The target is a phosphopantetheine-binding protein from Alteromonadaceae.

Target sequence: MERQKTFERLVQALGDAMNLPDVEISENTKLVDDLEADSVDFATILMELEEVFEIEIPDNTGEKISDATLGQITDFILKLKHEA

Starting nanobody, numbered sequentially along its chain: QVQLVEYGGGSVQAGGYLRLSCVASGSISSIFFMGWYRQAPGKERELVASISRRGATLYADSVKGRFTISRDNAKNTVYLQMNSLKPEDTAVYYCAAPLRGRDGAEYWGQGTQVTVSS

Here is the predicted structure of the unmutated complex.
Amino acid sequence: MERQKTFERLVQALGDAMNLPDVEISENTKLVDDLEADSVDFATILMELEEVFEIEIPDNTGEKISDATLGQITDFILKLKHEA
Amino acid sequence: QVQLVEYGGGSVQAGGYLRLSCVASGSISSIFFMGWYRQAPGKERELVASISRRGATLYADSVKGRFTISRDNAKNTVYLQMNSLKPEDTAVYYCAAPLRGRDGAEYWGQGTQVTVSS
Repeated sequence: MERQKTFERLVQALGDAMNLPDVEISENTKLVDDLEADSVDFATILMELEEVFEIEIPDNTGEKISDATLGQITDFILKLKHEA
Repeated sequence: QVQLVEYGGGSVQAGGYLRLSCVASGSISSIFFMGWYRQAPGKERELVASISRRGATLYADSVKGRFTISRDNAKNTVYLQMNSLKPEDTAVYYCAAPLRGRDGAEYWGQGTQVTVSS
């Protein structure tokens, strides 16, 4: 339940931060390959996630999530929320 | 402000189908996602499906393959086609439209009852 709600909130935050293409989104959707995020999108996305989830995201995270699925990003968010 | 009105709820037997619609009106230019949530008695409200302005979709695992969300932007209307209905789909279904932006508020319809008999 917490994980599913976090994933759902992540998808809404991505829609606020970038122009989502017409695709069916799942946990296996990749931020770059499937949603076409670019480097400007990364900065906006990370700022939005920090605000929405009230977390501090490390400065080098953009490079680490460039190959990530939305499920992996969800798990990362949950880890940060639990360690705060 | 934004007003959301749900239509199409009712009672059907298991295996049946229903189609819900949600008509949005008011200051709708800032609505980026519209979607359907449901709440059964004694349970938390859960997302069923959502759709972005340009057609990105997200479904709850429990409804994938059975429910289809779609959007008619000319009518500011979102539809939920519900096929292969099960008794566990029984709930009040709410249309919702979260606002884009830091100080936006979520908007909710009043809900429409869906009852699936075994």

All structures and outcomes here are computed predictions, and none has been confirmed by experiment.

What happens if the binder takes L58->K and R100->H? Predicted affinity is far lower, and the starting design remains the incumbent. In CDR2, L58 lies against target F7, E8, V11 and I25, while R100 in CDR3 hydrogen-bonds to the backbone of target D16. The mutant cannot be placed reliably, but burying a charged lysine in that mostly hydrophobic patch is a plausible cost.

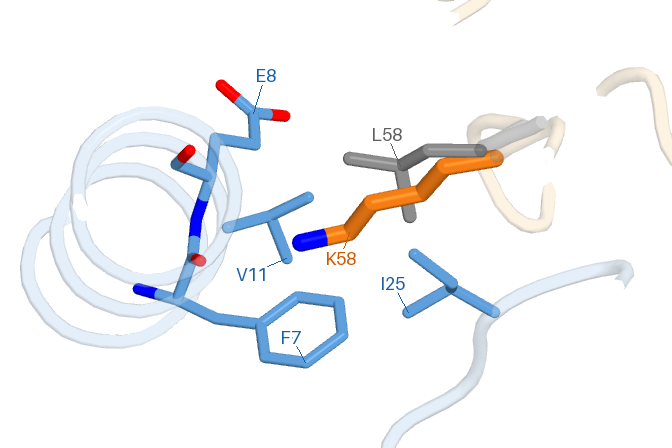
L58->K is overlaid on the incumbent's pose near target F7, E8, V11 and I25, with the old side chain gray, the new one orange and target residues blue. Throughout, dashed lines are the polar contacts of just the one model drawn; the discussion ignores those that don't recur across predictions.

How about R54->W with R102->N? This mutant underperforms in silico. Binder R54 in CDR2 rests against target N19, and R102 in CDR3 forms a salt bridge with target E51. Neutral asparagine cannot keep that charge pairing, though with the new pose uncertain, the bulky tryptophan could also be responsible.

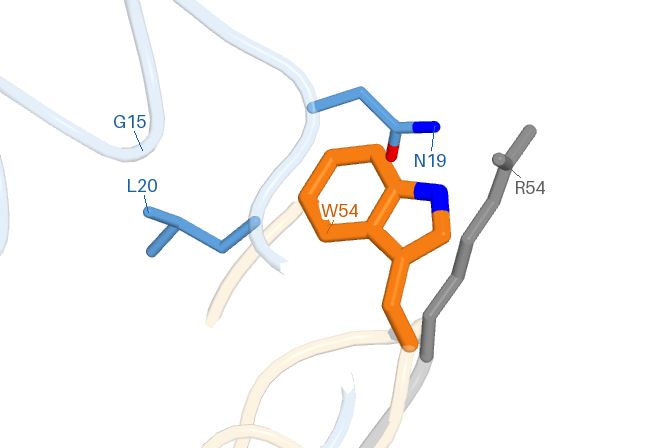
R54->W is overlaid on the incumbent's pose beside target G15, N19 and L20.

What do F32->I, G55->A and R102->D do together? They bring a large predicted loss. Binder F32 in CDR1 only grazes target G15 and D16, as G55 in CDR2 does target D22 and V23. No dependable pose emerges, but aspartate at 102 would face target E51 with a like charge, perhaps turning attraction into repulsion.

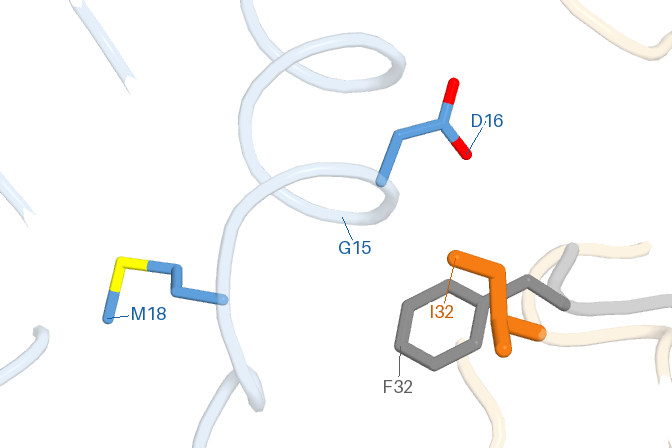
F32->I is shown with target G15, D16 and M18.

Where do R54->K, A56->P, L58->V and P98->R lead? The mutant is predicted to bind much worse, and its placement is unclear. In the incumbent, A56 sits against target L20, and P98 in CDR3 against target Q12. Proline at 56 might distort CDR2, and the shorter valine might underfill the patch that L58 covers, but four simultaneous mutations leave the cause open.

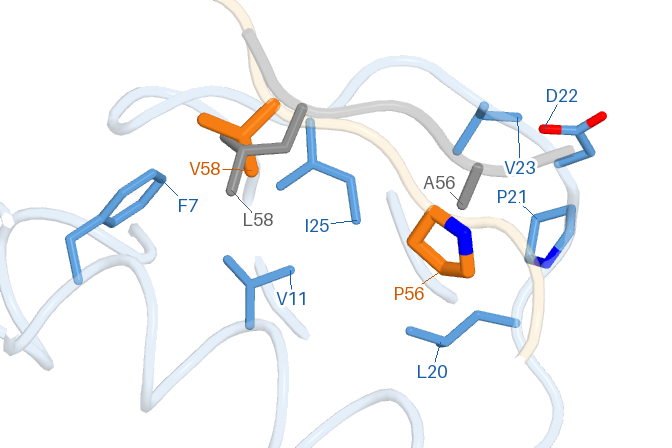
L58->V and A56->P appear with target F7, V11, L20, V23 and I25.

And if the mutations are F33->W, A56->S and R102->A? Predicted affinity is lower. Binder F33 in CDR1 fits among target V11, Q12, G15 and L20, where tryptophan may be too large. Serine adds polarity beside target L20, and alanine gives up the charge that pairs with target E51. Without a trustworthy pose, each remains a candidate explanation.

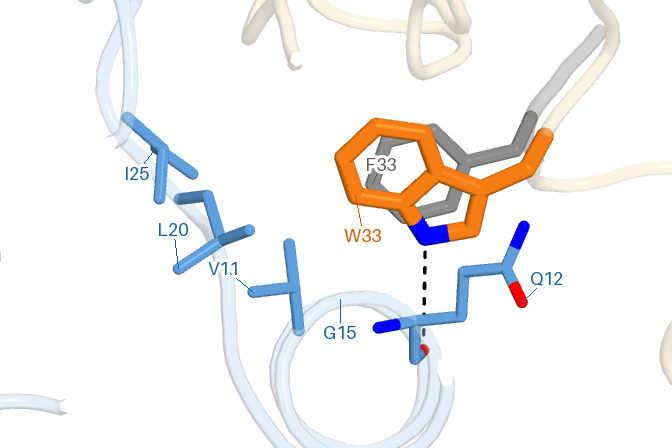
F33->W is shown among target V11, Q12, G15, L20 and I25.

What should we expect from F32->Y, P98->E and R100->K? Predicted affinity is about unchanged, so the incumbent stays. The binder adopts a different pose: Y32 hydrogen-bonds to target E48, Y32 and K100 both meet target V52, and E98 forms salt bridges with target K5 and R9. These positions formerly faced target Q12, G15 and D16, so one set of contacts seems to replace another of similar worth.

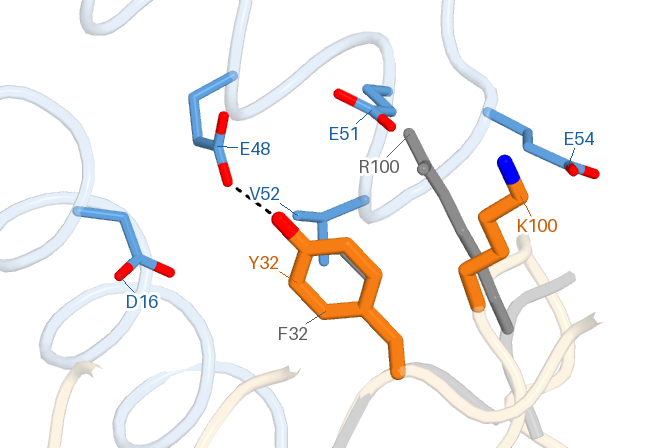
F32->Y and R100->K appear near target D16, E48 and V52, with the old binder overlaid on the new pose.

How does the pair G55->R and P98->H fare? It comes out roughly level in silico and is not kept. R55 finds no lasting partner, and H98 only brushes target E8. As the pose shifts, binder F32 gains contact with target Q12, A13 and V52, while binder F33 leaves target V11 and L20, and framework Y37 loses its hydrogen bond to target Q12. The changes apparently cancel.

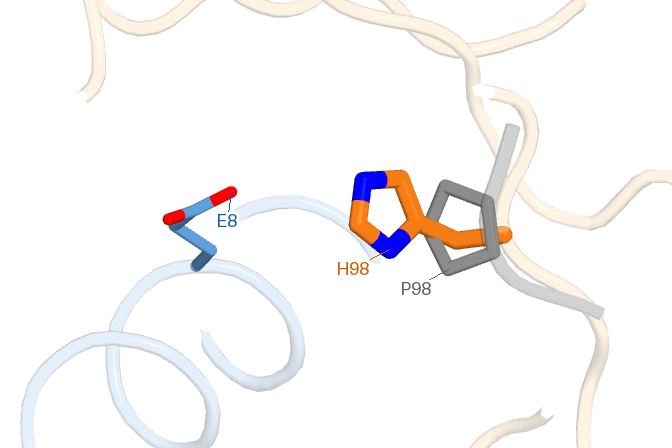
P98->H appears near target E8, with the old binder overlaid on the new pose.

What follows from G55->W, T57->M and R102->K? The result is a predicted loss, with no well-defined pose. Binder T57 pairs its backbone with those of target V23 and I25, which methionine could do in principle. Tryptophan may crowd the turn at 55, and lysine, though still positive, may lack arginine's reach toward target E51.

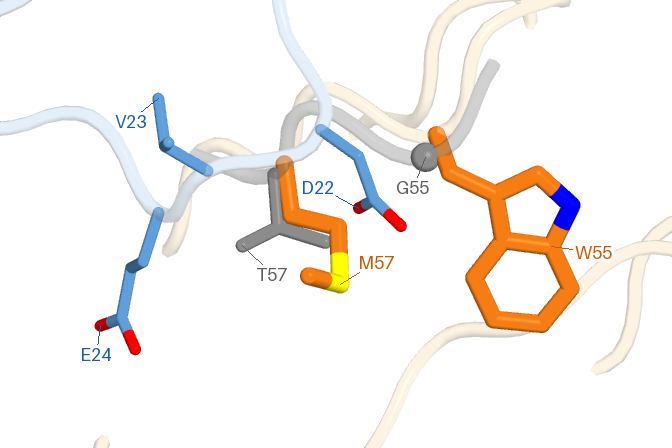
T57->M and G55->W are shown beside target D22, V23 and E24.

What about F32->Q, R54->Q, L99->I and R100->H? Predicted affinity is far higher, and all four pass into the new incumbent. Where F32 made only glancing contact, Q32 hydrogen-bonds to the backbone of target G15. Q54 turns simple contact with target N19 into a hydrogen bond, and H100 exchanges arginine's bond to the backbone of target D16 for bonds to D16 and E48 themselves. Position 99 has no steady partner before or after, and binder Y37 loses its bond to target Q12. Better-matched polar groups probably explain the gain, though no single mutation can claim it.

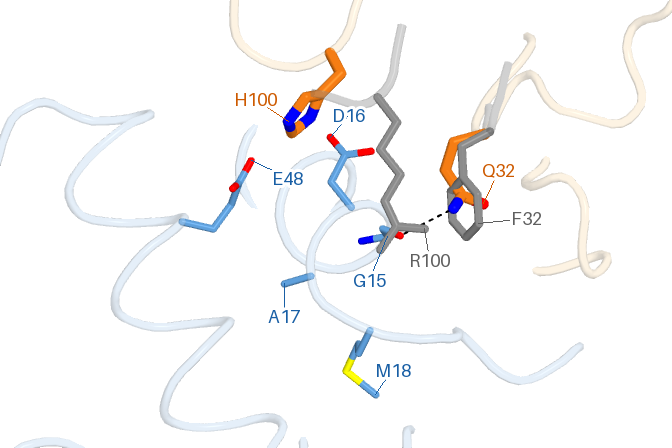
R100->H and F32->Q are shown with target G15, D16, M18 and E48.

How does CDR2 respond to G55->N, T57->I, L58->A and Y59->L? These are predicted to destabilize the complex severely, leaving its geometry uncertain. In the incumbent, L58 covers target F7 and V11, and Y59 lies along target E24. Alanine would leave much of the hydrophobic patch uncovered, and leucine at 59 would remove a flat aromatic surface.

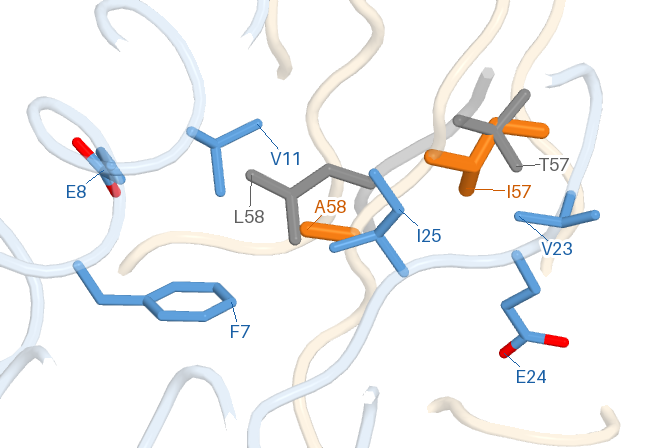
L58->A and T57->I appear with target F7, E8, V11, V23 and I25.

What comes of Q32->L, H100->Y and R102->N? The mutant is predicted to bind worse. L32 still touches target G15, along with D16, and Y100 leans on target Q12 and D16, but the hydrogen bonds from both positions are gone. N102 loses the salt bridge to target E51 and finds nothing in its place. Mere contact seems a poor substitute for polar pairing on this acidic surface.

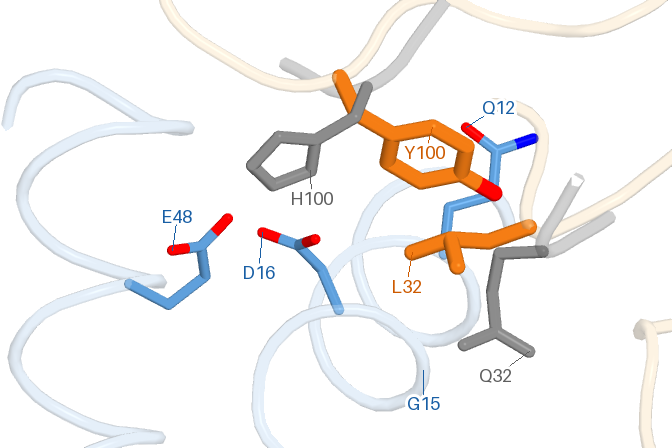
H100->Y and Q32->L are shown with target Q12, G15, D16 and E48.

What if the binder carries Q54->R, A56->G, P98->E and H100->R? It underperforms badly in silico and has no reliable placement. Restoring the two arginines may undo the hydrogen bonds that Q54 makes to target N19 and H100 to target D16 and E48. Glycine also removes the methyl group facing target L20, and glutamate adds a charge where P98 only skims target Q12.

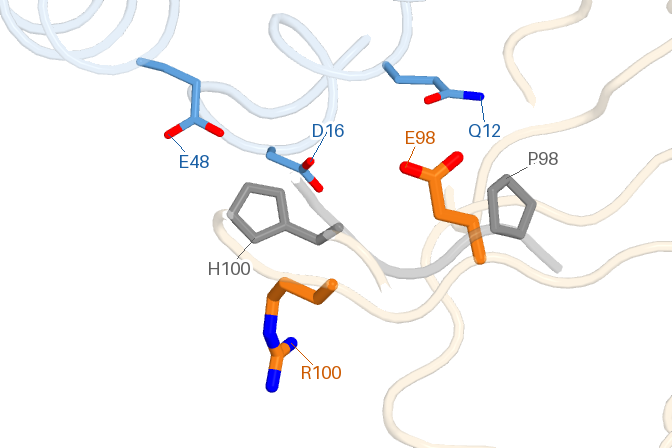
H100->R and P98->E are overlaid on the incumbent's pose near target Q12, D16 and E48.

Which way do T57->R and Y59->F move things? They give a predicted gain, and this mutant becomes the incumbent. R57 keeps the backbone hydrogen bonds to target V23 and I25 and adds a salt bridge to target D22. F59 lies against target E24 as tyrosine did, suggesting that the hydroxyl is dispensable. The new charge pair may help, but the two mutations are not tested apart.

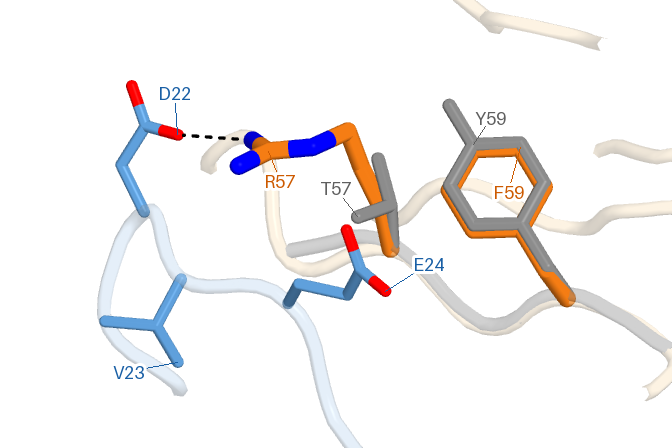
T57->R and Y59->F appear beside target D22, V23 and E24.

How do Q54->R, A56->S and R57->T compare? Predicted affinity is much lower, and the pose is unresolved. Threonine gives up the salt bridge to target D22, serine brings a hydroxyl toward hydrophobic target L20, and arginine adds bulk where Q54 lightly meets the target loop from N19 to D22. Since earlier incumbents accommodate both R54 and T57, serine is a reasonable suspect.

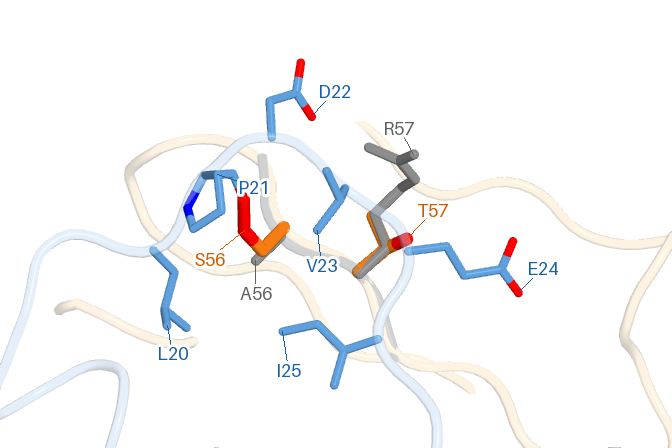
A56->S and R57->T are shown along the target loop from L20 to I25.

What is the effect of A56->Y, L58->F and P98->D? It is a large predicted loss. Binder A56 adjoins target L20, L58 meets target F7, E8 and V11, and P98 touches target Q12. There is no credible new pose to inspect, but two aromatic rings may overfill the space under CDR2, however well their chemistry suits a hydrophobic surface.

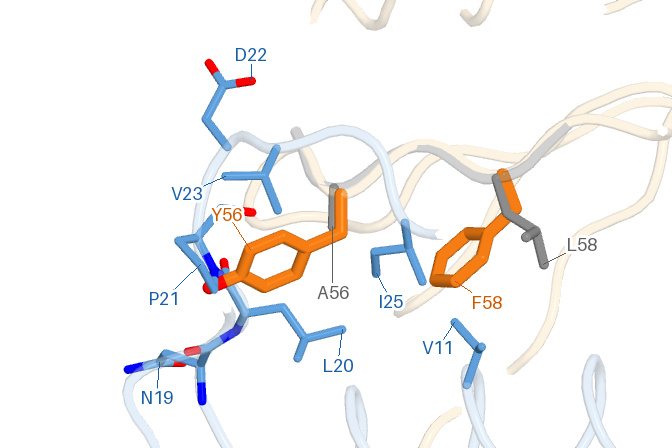
A56->Y and L58->F are overlaid on the incumbent's pose near target V11, L20, V23 and I25.

And F33->L, R57->T and D103->E? This mutant outperforms the incumbent in silico and replaces it. The smaller L33 keeps contact with target Q12 and L20 but releases V11. T57 retains the backbone pairing without the salt bridge to target D22, so that bridge is not essential, and position 103 has no steady partner either way. Elsewhere, binder S52 now touches target L20 and hydrogen-bonds to its backbone, Q32 adds a bond to the backbone of target M18, and P98 loses contact with target Q12. Leucine may let neighbouring residues settle closer, although its effect is not isolated.

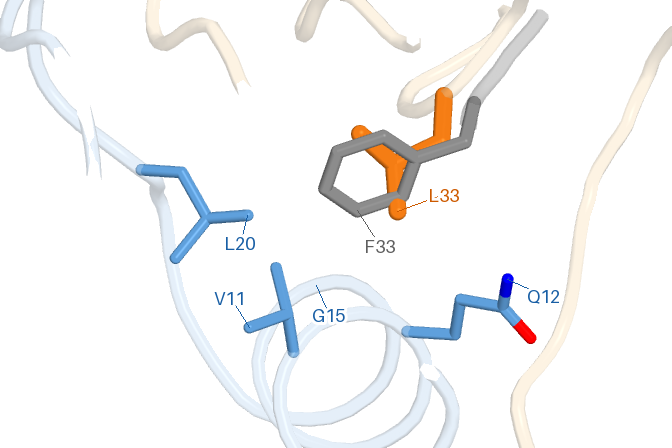
F33->L is shown among target V11, Q12, G15 and L20.

What do S52->T, T57->S and L58->Q bring? The mutant is predicted to bind far worse, with no settled pose. Glutamine puts a polar amide where leucine covers target F7, V11 and I25. Threonine's extra methyl might also disturb the fit of binder position 52 against target L20, whereas serine at 57 could in principle keep the backbone pairing.

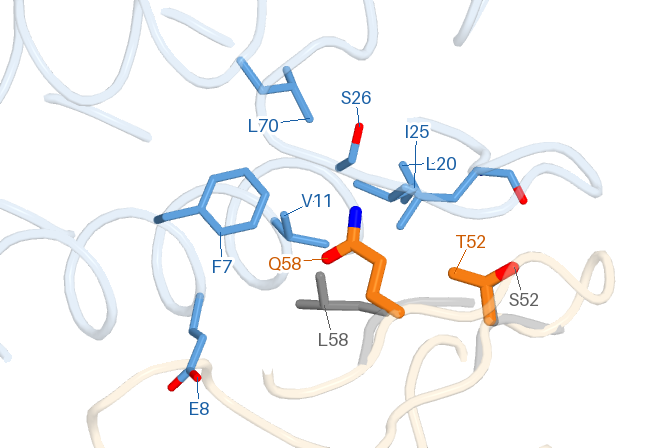
L58->Q and S52->T are overlaid on the incumbent's pose near target F7, E8, V11, L20 and I25.

How does the complex take A56->M, F59->Y and G101->D? They are predicted to destabilize it greatly, and the incumbent stands. Binder A56 is tucked against target L20 and I25, with perhaps no room for methionine. The backbone of binder G101 hydrogen-bonds to target R9 and D16, where aspartate could strain the loop or repel D16. Tyrosine at 59 meets target E24 in earlier incumbents and seems less suspect, but the mutant's pose is too uncertain to tell.

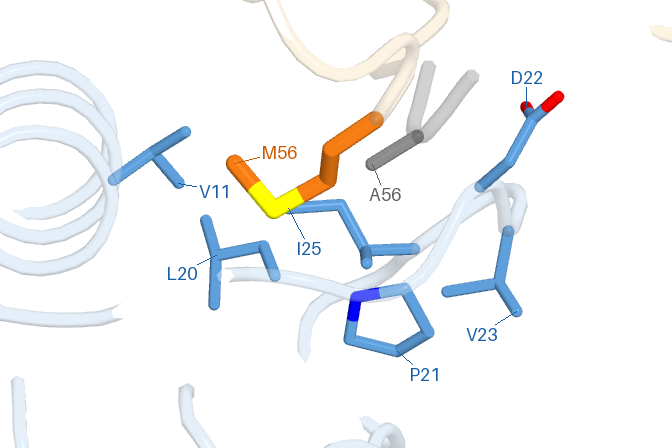
A56->M appears with target V11, L20, V23 and I25.

The best design overall carries F32->Q, F33->L, R54->Q, Y59->F, L99->I, R100->H and D103->E, with position 57 back at threonine. Its predicted affinity is far higher than that of the start, and its interface is modelled with confidence.

Final sequence: QVQLVEYGGGSVQAGGYLRLSCVASGSISSIQLMGWYRQAPGKERELVASISRQGATLFADSVKGRFTISRDNAKNTVYLQMNSLKPEDTAVYYCAAPIHGREGAEYWGQGTQVTVSS

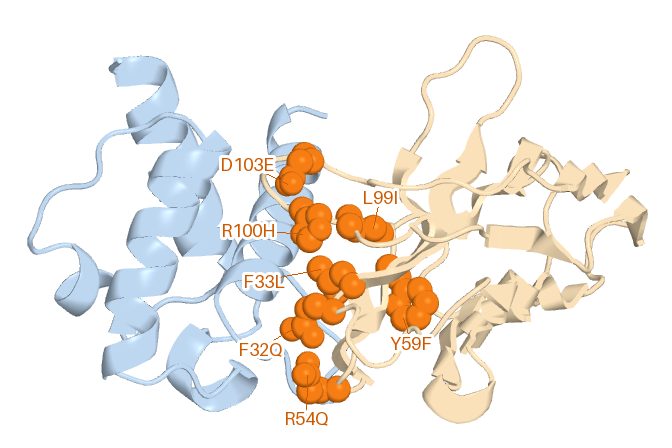
The final complex shows the target in pale blue and the binder in pale orange, with side chains that differ from the start as orange spheres.

So what does this target want from a binder? The predictions favor a closely fitted hydrophobic centre: L58 over target F7, E8, V11 and I25, a small A56 against target L20 and I25, and L33 beside target Q12 and L20. Next to it, binder position 57 pairs backbones with target V23 and I25, as either threonine or arginine, and an aromatic ring at 59 lies along target E24.

Around that centre, they favor hydrogen-bonding groups: Q32 for the backbone of target G15 and M18, S52 for that of target L20, Q54 for target N19 and L20, H100 for target D16, and the G101 backbone for target R9 and D16. Binder R102 supplies a positive partner for target E51, and framework E44 a negative one for target K5.

The predictions argue against exchanging the polar groups at 32 and 100 for more hydrophobic ones, and against replacing A56, L58 or R102. Every mutant that alters one of those three underperforms in silico, even with a similar side chain, though each also carries other mutations that may share the blame.